# Reading the interface between a minibinder and HypA

The starting design is an 83-residue minibinder with no reliably predicted way of sitting on its target, the bacterial hydrogenase maturation factor HypA. All structures and binding outcomes here are computed, and none comes from an experiment.

Target sequence: MHELGLVFEVLNRVKGAVEENQIEPQQVAAVVLDVGEASTVVPKYMKECWPAAVDRTEYEHVDLKINELTAVVECKQCGNLYEYLNNDRKCPKCGCEKAALVTGKEFQLKEILLYDD

Starting binder sequence: NRLEMKAKIRDRDDEFEVEAELSAKTGFGKAQARSKSGKSDVQAVVTREEEASENEFLVLLKIDGEIKRWNIRAPAREVPERQ

This is the structural model for those sequences.
């Protein structure tokens, strides 16, 4: 499952950012990812794999949060801009099922959240 | 309930007033934008990030056929659902 490799990659990026900004690992509360609906990344599997990445590290307490970003498409027939899955993969104006992806392929580290104090 | 948000977005010489009404539960809904100058045709889609602050929105504007995007933080007001 490629999500297992992805959670290790995310943790390595977090470690780098923590070291560069001289943050104590214990101050990290959560890691926030942006994941698009049209990416190959499955948020459920990322969350299931996260414990394996953080187990026996200074980050064992850290929560993984995922912003699931909507896939928005442009209808190839009429040019209407619409939310792909929310409209059952059909253009709400003309019913055409052929569309070009505008956004929704994200997979990125958005932010590292620290405890307040 | 649903979320109402309003924002002003500048693009080149024009300003676009964006209004959206999104389901608080799903983050989806409808949006409208208009060109303040009146010179551009514009369509809007606004979505809210599910695990982020309620005040973060992705705004897509199709302006005279060209699609542009903004990630914005804007005040949002929660209102009761209409019957």
């Amino acid at each position: 499952m490629h999500e297992l490799g992805l959670v290790f990659e995310v943790l390595n990026r977090v470690k780098g950012a923590v070291e560069e900004n001289q943050i104590e690992p214990q101050q990290v509360a959560a890691v926030v990812l942006d994941v698009g609906e049209a990416s190959t990344v499955v948020p459920k599997y990322m969350k299931e794999c996260w414990p394996a990445a953080v187990d026996r590290t200074e980050y064992e307490h850290v929560d993984l949060k995922i912003n699931e970003l909507t896939a928005v498409v442009e209808c190839k027939q009429c040019g209407n801009l619409y939310e792909y899955l929310n409209n059952d993969r059909k253009c709400p104006k003309c019913g055409c099922e052929k569309a070009a992806l505008v956004t929704g392929k994200e997979f990125q580290l958005k932010e590292i959240l620290l405890y307040d104090d | 309930n649903r979320l109402e948000m309003k924002a002003k977005i500048r693009d080149r010489d024009d300003e676009f007033e964006v209004e959206a009404e999104l389901s608080a539960k799903t983050g989806f809904g409808k949006a409208q934008a208009r060109s303040k100058s009146g010179k551009s045709d514009v369509q809007a889609v606004v979505t809210r990030e599910e695990e982020a602050s309620e005040n973060e929105f992705l705004v897509l504007l199709k302006i005279d056929g060209e699609i542009k995007r903004w990630n914005i933080r804007a005040p949002a007001r929660e209102v009761p659902e209409r019957q």

Each candidate makes one mutation in the running best, initially the starting design, and is compared with it.

## A binder loop

The first candidate has arginine in place of Phe28, a loop residue whose contacts are unknown without a settled pose. Predicted binding is stronger, and this becomes the running best. Arg28 forms a salt bridge with target Glu37, hydrogen-bonds to Thr70 and rests against Glu83. These polar links, unavailable to phenylalanine, probably help position the binder.

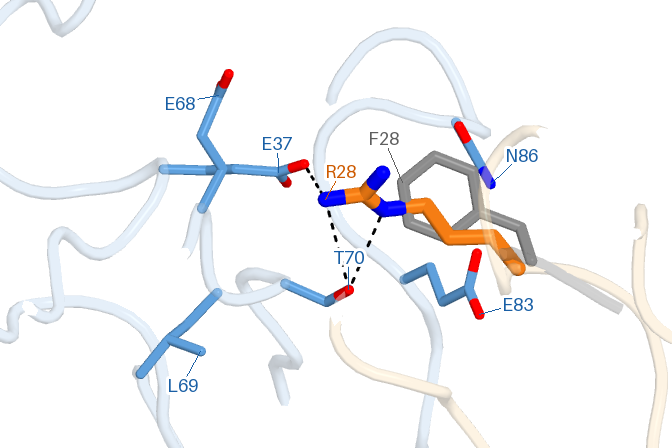
Arginine in place of Phe28 near target Glu37, Thr70 and Glu83, with the old side chain gray, the new one orange and target residues blue. Here and below, any dashes link polar atoms that lie close in one sampled model; the text counts only contacts that most of the models share.

## The binder's fourth and fifth strands

Next comes asparagine in place of Lys62, a fifth-strand residue that pairs with target Glu74 and hydrogen-bonds to the Gly79 backbone. Predicted affinity falls sharply, so lysine stays. No dependable pose remains, perhaps because a short, neutral amide cannot supply the salt bridge.

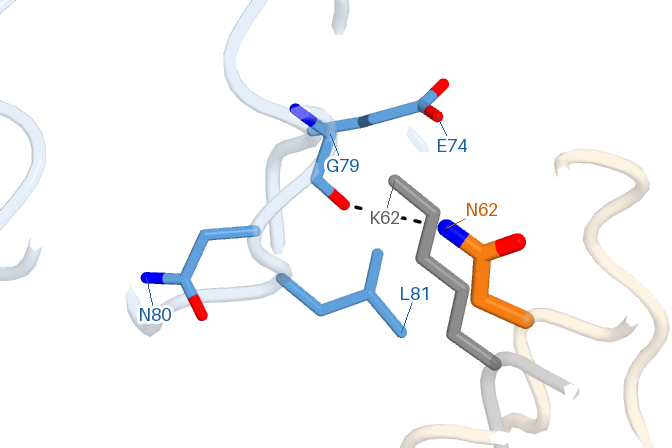
Asparagine in place of Lys62, near target Glu74 and Gly79.

Glutamate in place of Lys62 reverses the charge facing target Glu74. Predicted binding is far weaker, and the mutation is dropped. The pose is again uncertain, and repulsion has plausibly replaced attraction.

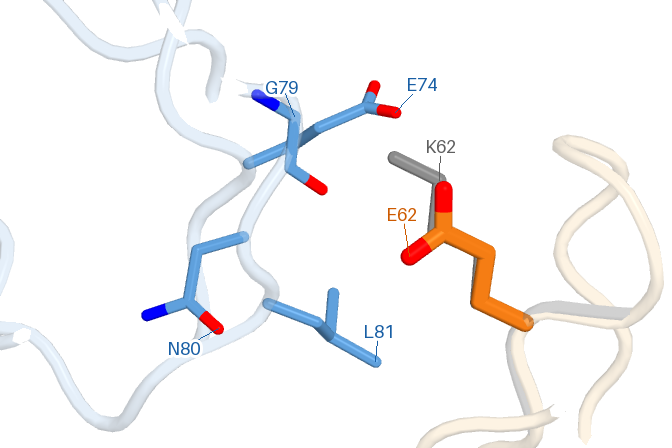
Glutamate in place of Lys62, overlaid on the earlier pose near target Glu74 and Gly79.

On the same strand, lysine goes in place of Leu60, which lies against target Val72 and Val102. Predicted affinity falls steeply, and leucine is retained. The binder cannot be placed reliably, probably because burying a charge against two valines is costly.

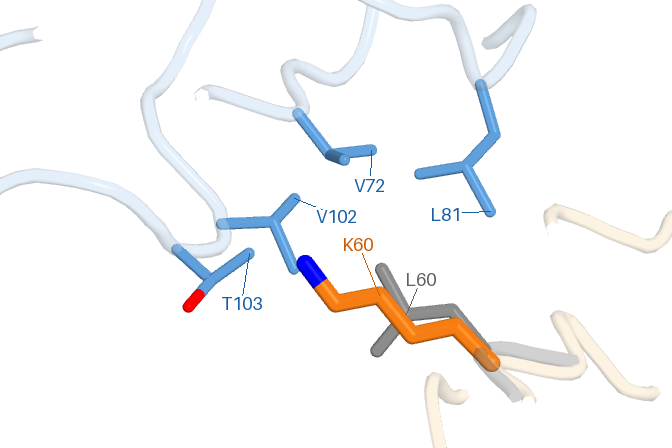
Lysine in place of Leu60, overlaid on the earlier pose near target Val72 and Val102.

The fourth strand receives glutamine in place of Thr47, which rests on target Thr70. Predicted binding is much stronger, giving a new running best. Gln47 contacts target Leu69 and Thr70 and hydrogen-bonds to the backbone of Glu68 and Thr70, suggesting that its longer reach lets it grip the main chain. Binder Arg28 also gains a bond to the Glu68 backbone, while binder Gln43 loses one to target Asn80, among other shifts.

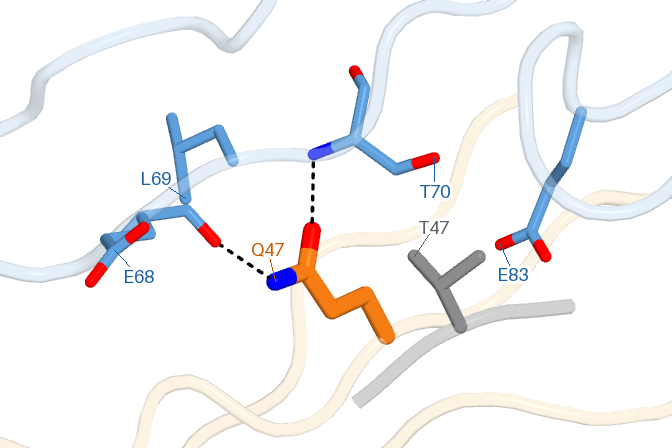
Glutamine in place of Thr47, near target Glu68, Leu69 and Thr70.

## Around the target's lysines

Another candidate has lysine in place of Glu51. This loop glutamate forms a salt bridge with target Lys65, touches Ile66 and bonds through its own backbone to Asn67. Predicted affinity falls, so glutamate stays. Lys51 only grazes target Asn67 and Glu111, and losing the hold on Lys65 is the likely cost.

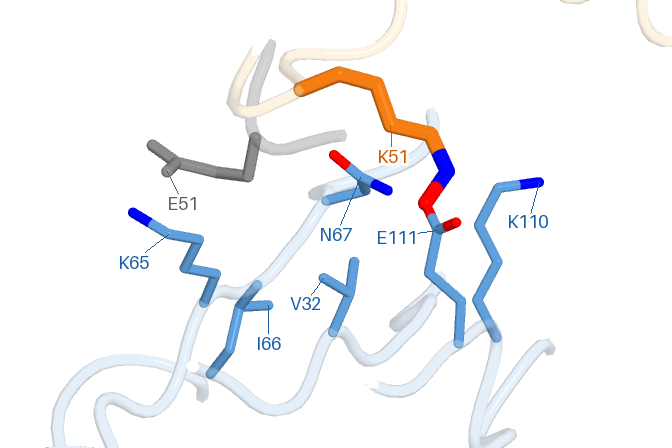
Lysine in place of Glu51, near target Lys65, Asn67 and Glu111.

In the same loop, valine goes in place of Glu49, which pairs with target Lys110 but sits near the like-charged Asp34. The result is far weaker predicted binding, and valine is set aside. With no trustworthy pose, the cause is unclear, though valine's branching next to the backbone may suit this loop poorly.

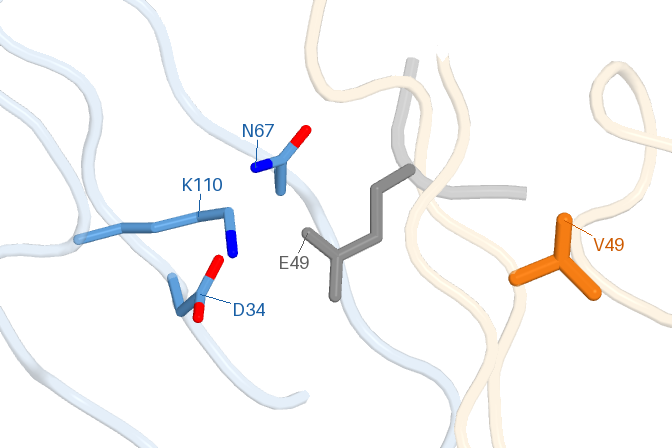
Valine in place of Glu49, overlaid on the earlier pose near target Asp34 and Lys110.

The sixth strand takes glutamate in place of Asn71, which just brushes target Lys110. Predicted affinity is essentially unchanged, and the running best stands. Glu71 makes a salt bridge with Lys110, but its benefit may be offset by the cost of stripping water from the charges.

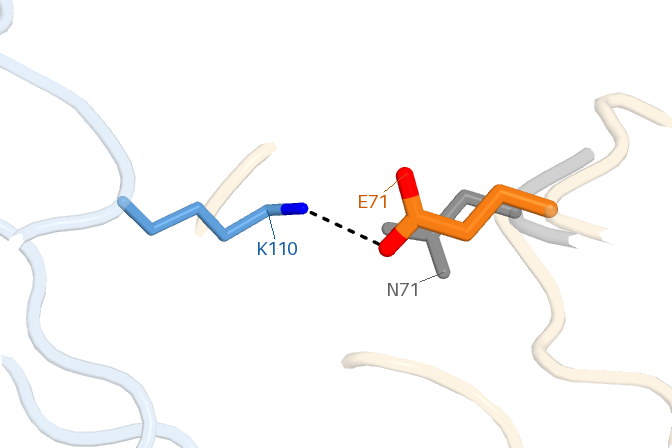
Glutamate in place of Asn71, near target Lys110.

## The target strands carrying Val72 and Leu81

Asparagine in place of Lys62 returns, now alongside binder Gln47; the lysine still engages target Glu74 and Gly79. Predicted binding is again far weaker, and lysine stays. This time a pose survives, with Asn62 keeping the Gly79 backbone bond and touching target Leu81. That points to the missing salt bridge as the main loss.

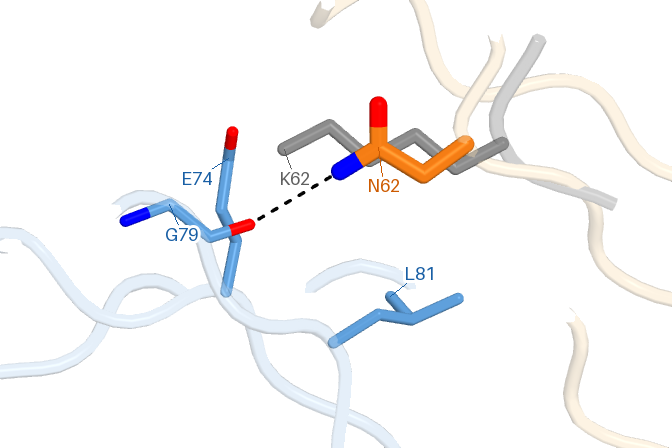
Asparagine in place of Lys62, near target Glu74, Gly79 and Leu81.

On the fourth strand, isoleucine goes in place of Gln43, which hydrogen-bonds to the backbone of target Leu81. Predicted affinity holds about level, and glutamine remains. Ile43 leans on Leu81, apparently trading a hydrogen bond for nonpolar contact of similar worth.

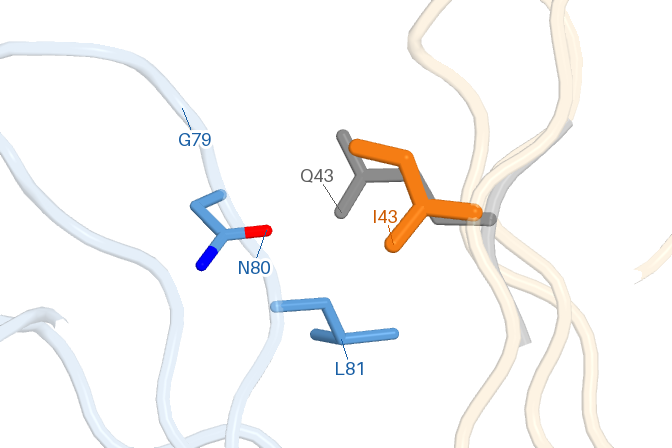
Isoleucine in place of Gln43, near target Asn80 and Leu81.

The next candidate has tryptophan in place of Leu58, a fifth-strand residue that scarcely reaches target Leu69. Little changes in predicted binding, and leucine is kept. The ring meets target Thr70, Val72 and Thr103, and binder Leu60 gains contact with target Leu81. The contacts do not explain why this extra packing brings no gain.

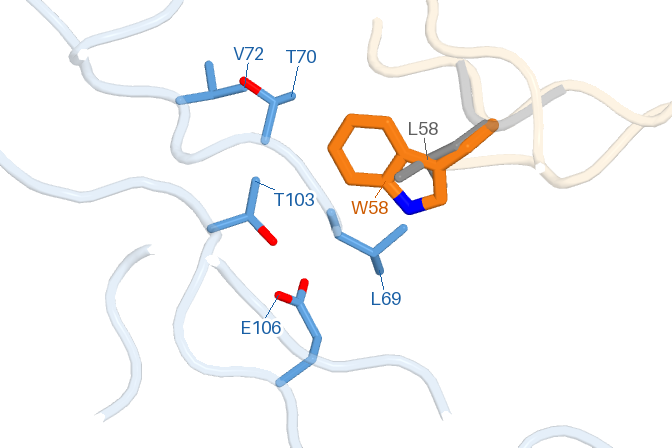
Tryptophan in place of Leu58, near target Thr70, Val72 and Thr103.

## Around target Leu69 and Lys110

Leucine in place of Glu49 removes the loop charge that attracts target Lys110 and lies close to Asp34. Predicted affinity rises, and this candidate becomes the running best. Leu49 only lightly touches target Asn67, Leu69 and Lys110, while binder Glu50 now sits near the like-charged target Glu68. Relief of repulsion from Asp34 may help, but valine removes that charge too, so leucine's shape probably also matters.

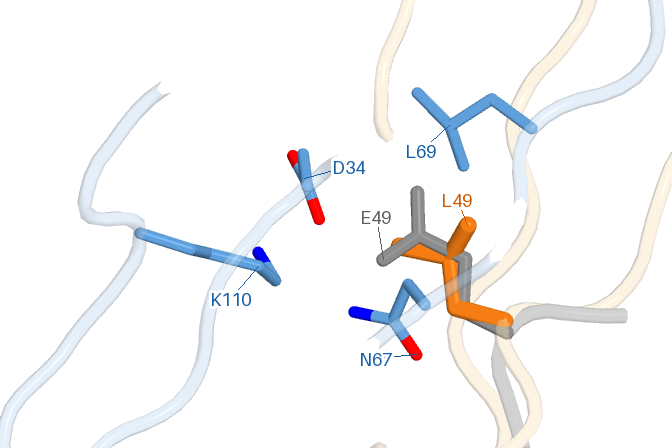
Leucine in place of Glu49, near target Asp34, Asn67, Leu69 and Lys110.

Threonine in place of Gln47 restores the starting residue where glutamine bonds to the backbone of target Glu68 and Thr70. Predicted binding is weaker, so glutamine stays. Thr47 makes only glancing contact with Thr70 and seems too short to form those bonds.

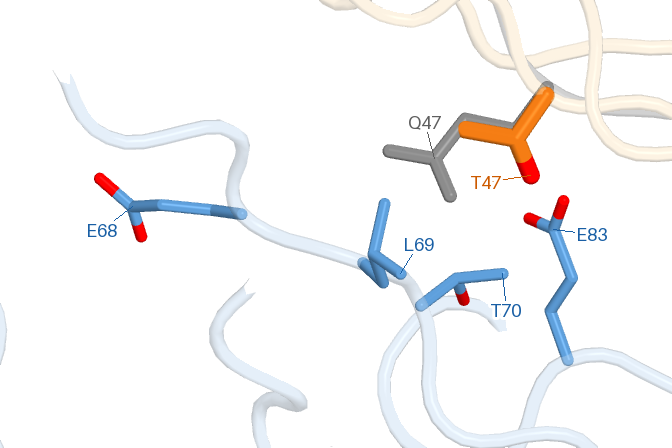
Threonine in place of Gln47, near target Glu68 and Thr70.

The fifth strand takes glutamine in place of Glu56, which pairs with target Lys110 close to the acidic Glu111. Predicted affinity falls, and glutamate is retained. Gln56 hydrogen-bonds to Lys110, suggesting that the full salt bridge is worth more here than escaping the nearby like charge.

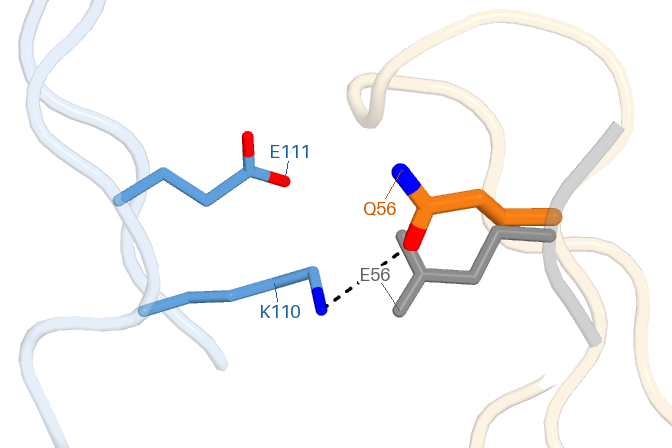
Glutamine in place of Glu56, near target Lys110 and Glu111.

Arginine in place of Gln47 puts a longer, charged side chain where glutamine holds the target backbone at Glu68 and Thr70. Predicted binding is much weaker, and the mutation is discarded. Arg47 keeps only the Glu68 bond. Binder Arg28 loses its own Glu68 bond and its packing against Thr70, and binder Glu50 loses a backbone bond to target Asn67, so the new arginine probably disturbs its neighbours.

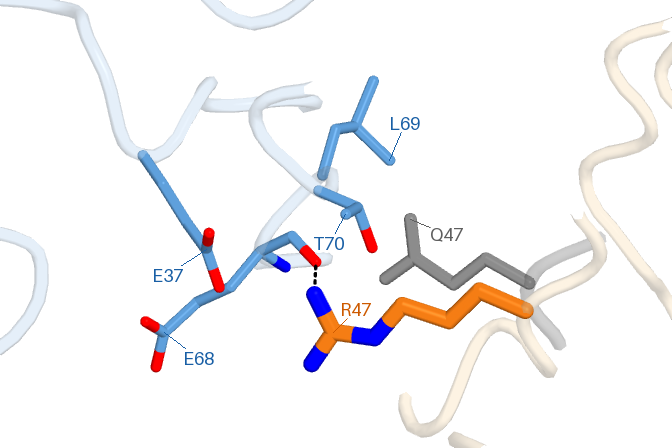
Arginine in place of Gln47, near target Glu37, Glu68 and Thr70.

Aspartate goes in place of Asn71, which lies in faint contact with target Lys110. Predicted affinity hardly moves, and asparagine stays. Like glutamate at this position, Asp71 pairs with Lys110, perhaps adding little because binder Glu56 already engages that lysine.

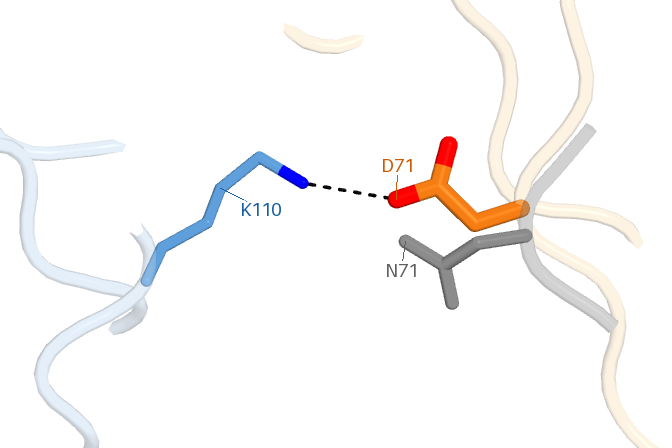
Aspartate in place of Asn71, near target Lys110.

## Beside target Asn80

Lysine in place of Gln43 replaces the amide that bonds to the backbone of target Leu81. Predicted binding is about the same, leaving the running best unchanged. Lys43 lies against target Asn80, and binder Val45 gains contact with target Tyr82, which may compensate for the lost bond.

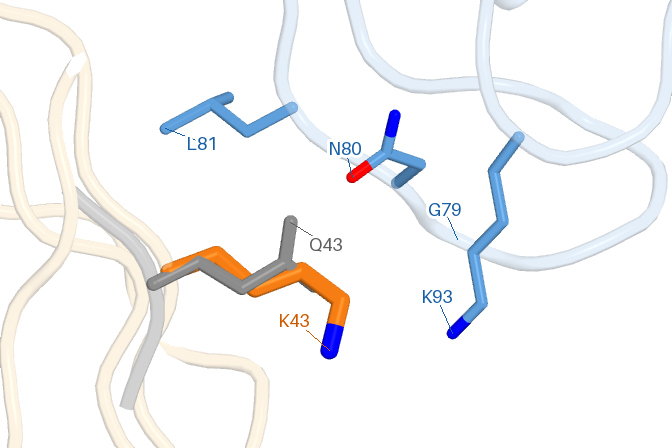
Lysine in place of Gln43, near target Asn80 and Leu81.

## What HypA wants from a binder

The best design overall has arginine in place of Phe28, glutamine in place of Thr47 and leucine in place of Glu49. Its predicted binding is far stronger than the starting design's, and its interface is modelled with confidence.

Final binder sequence: NRLEMKAKIRDRDDEFEVEAELSAKTGRGKAQARSKSGKSDVQAVVQRLEEASENEFLVLLKIDGEIKRWNIRAPAREVPERQ

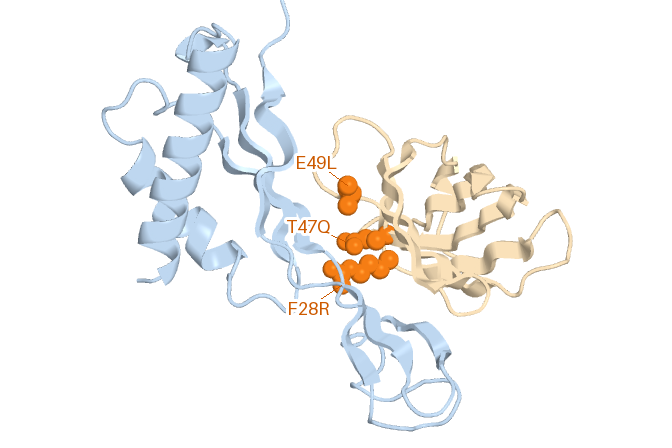
The final complex, with the target pale blue, the binder pale orange and side chains that differ from the start as orange spheres.

The predictions favor a glutamine at binder position 47 that bonds to the target backbone at Glu68 and Thr70. Around it they favor complementary charges: binder Arg28 for target Glu37, binder Lys62 for target Glu74, binder Glu51 for target Lys65, and binder Glu56 for target Lys110. Leucine is preferred at position 60, against target Val72, and at position 49. Binder Val45 and Ile67 add nonpolar contacts and binder Arg69 pairs with target Glu106, though no candidate tests these positions.

The predictions argue against neutralizing binder positions 56 or 62, reversing the charge at 51 or 62, and placing lysine at 60, valine at 49, or threonine or arginine at 47. Positions 43, 58 and 71 tolerate the mutations tried, but extra packing or another salt bridge there brings no clear rise in predicted affinity.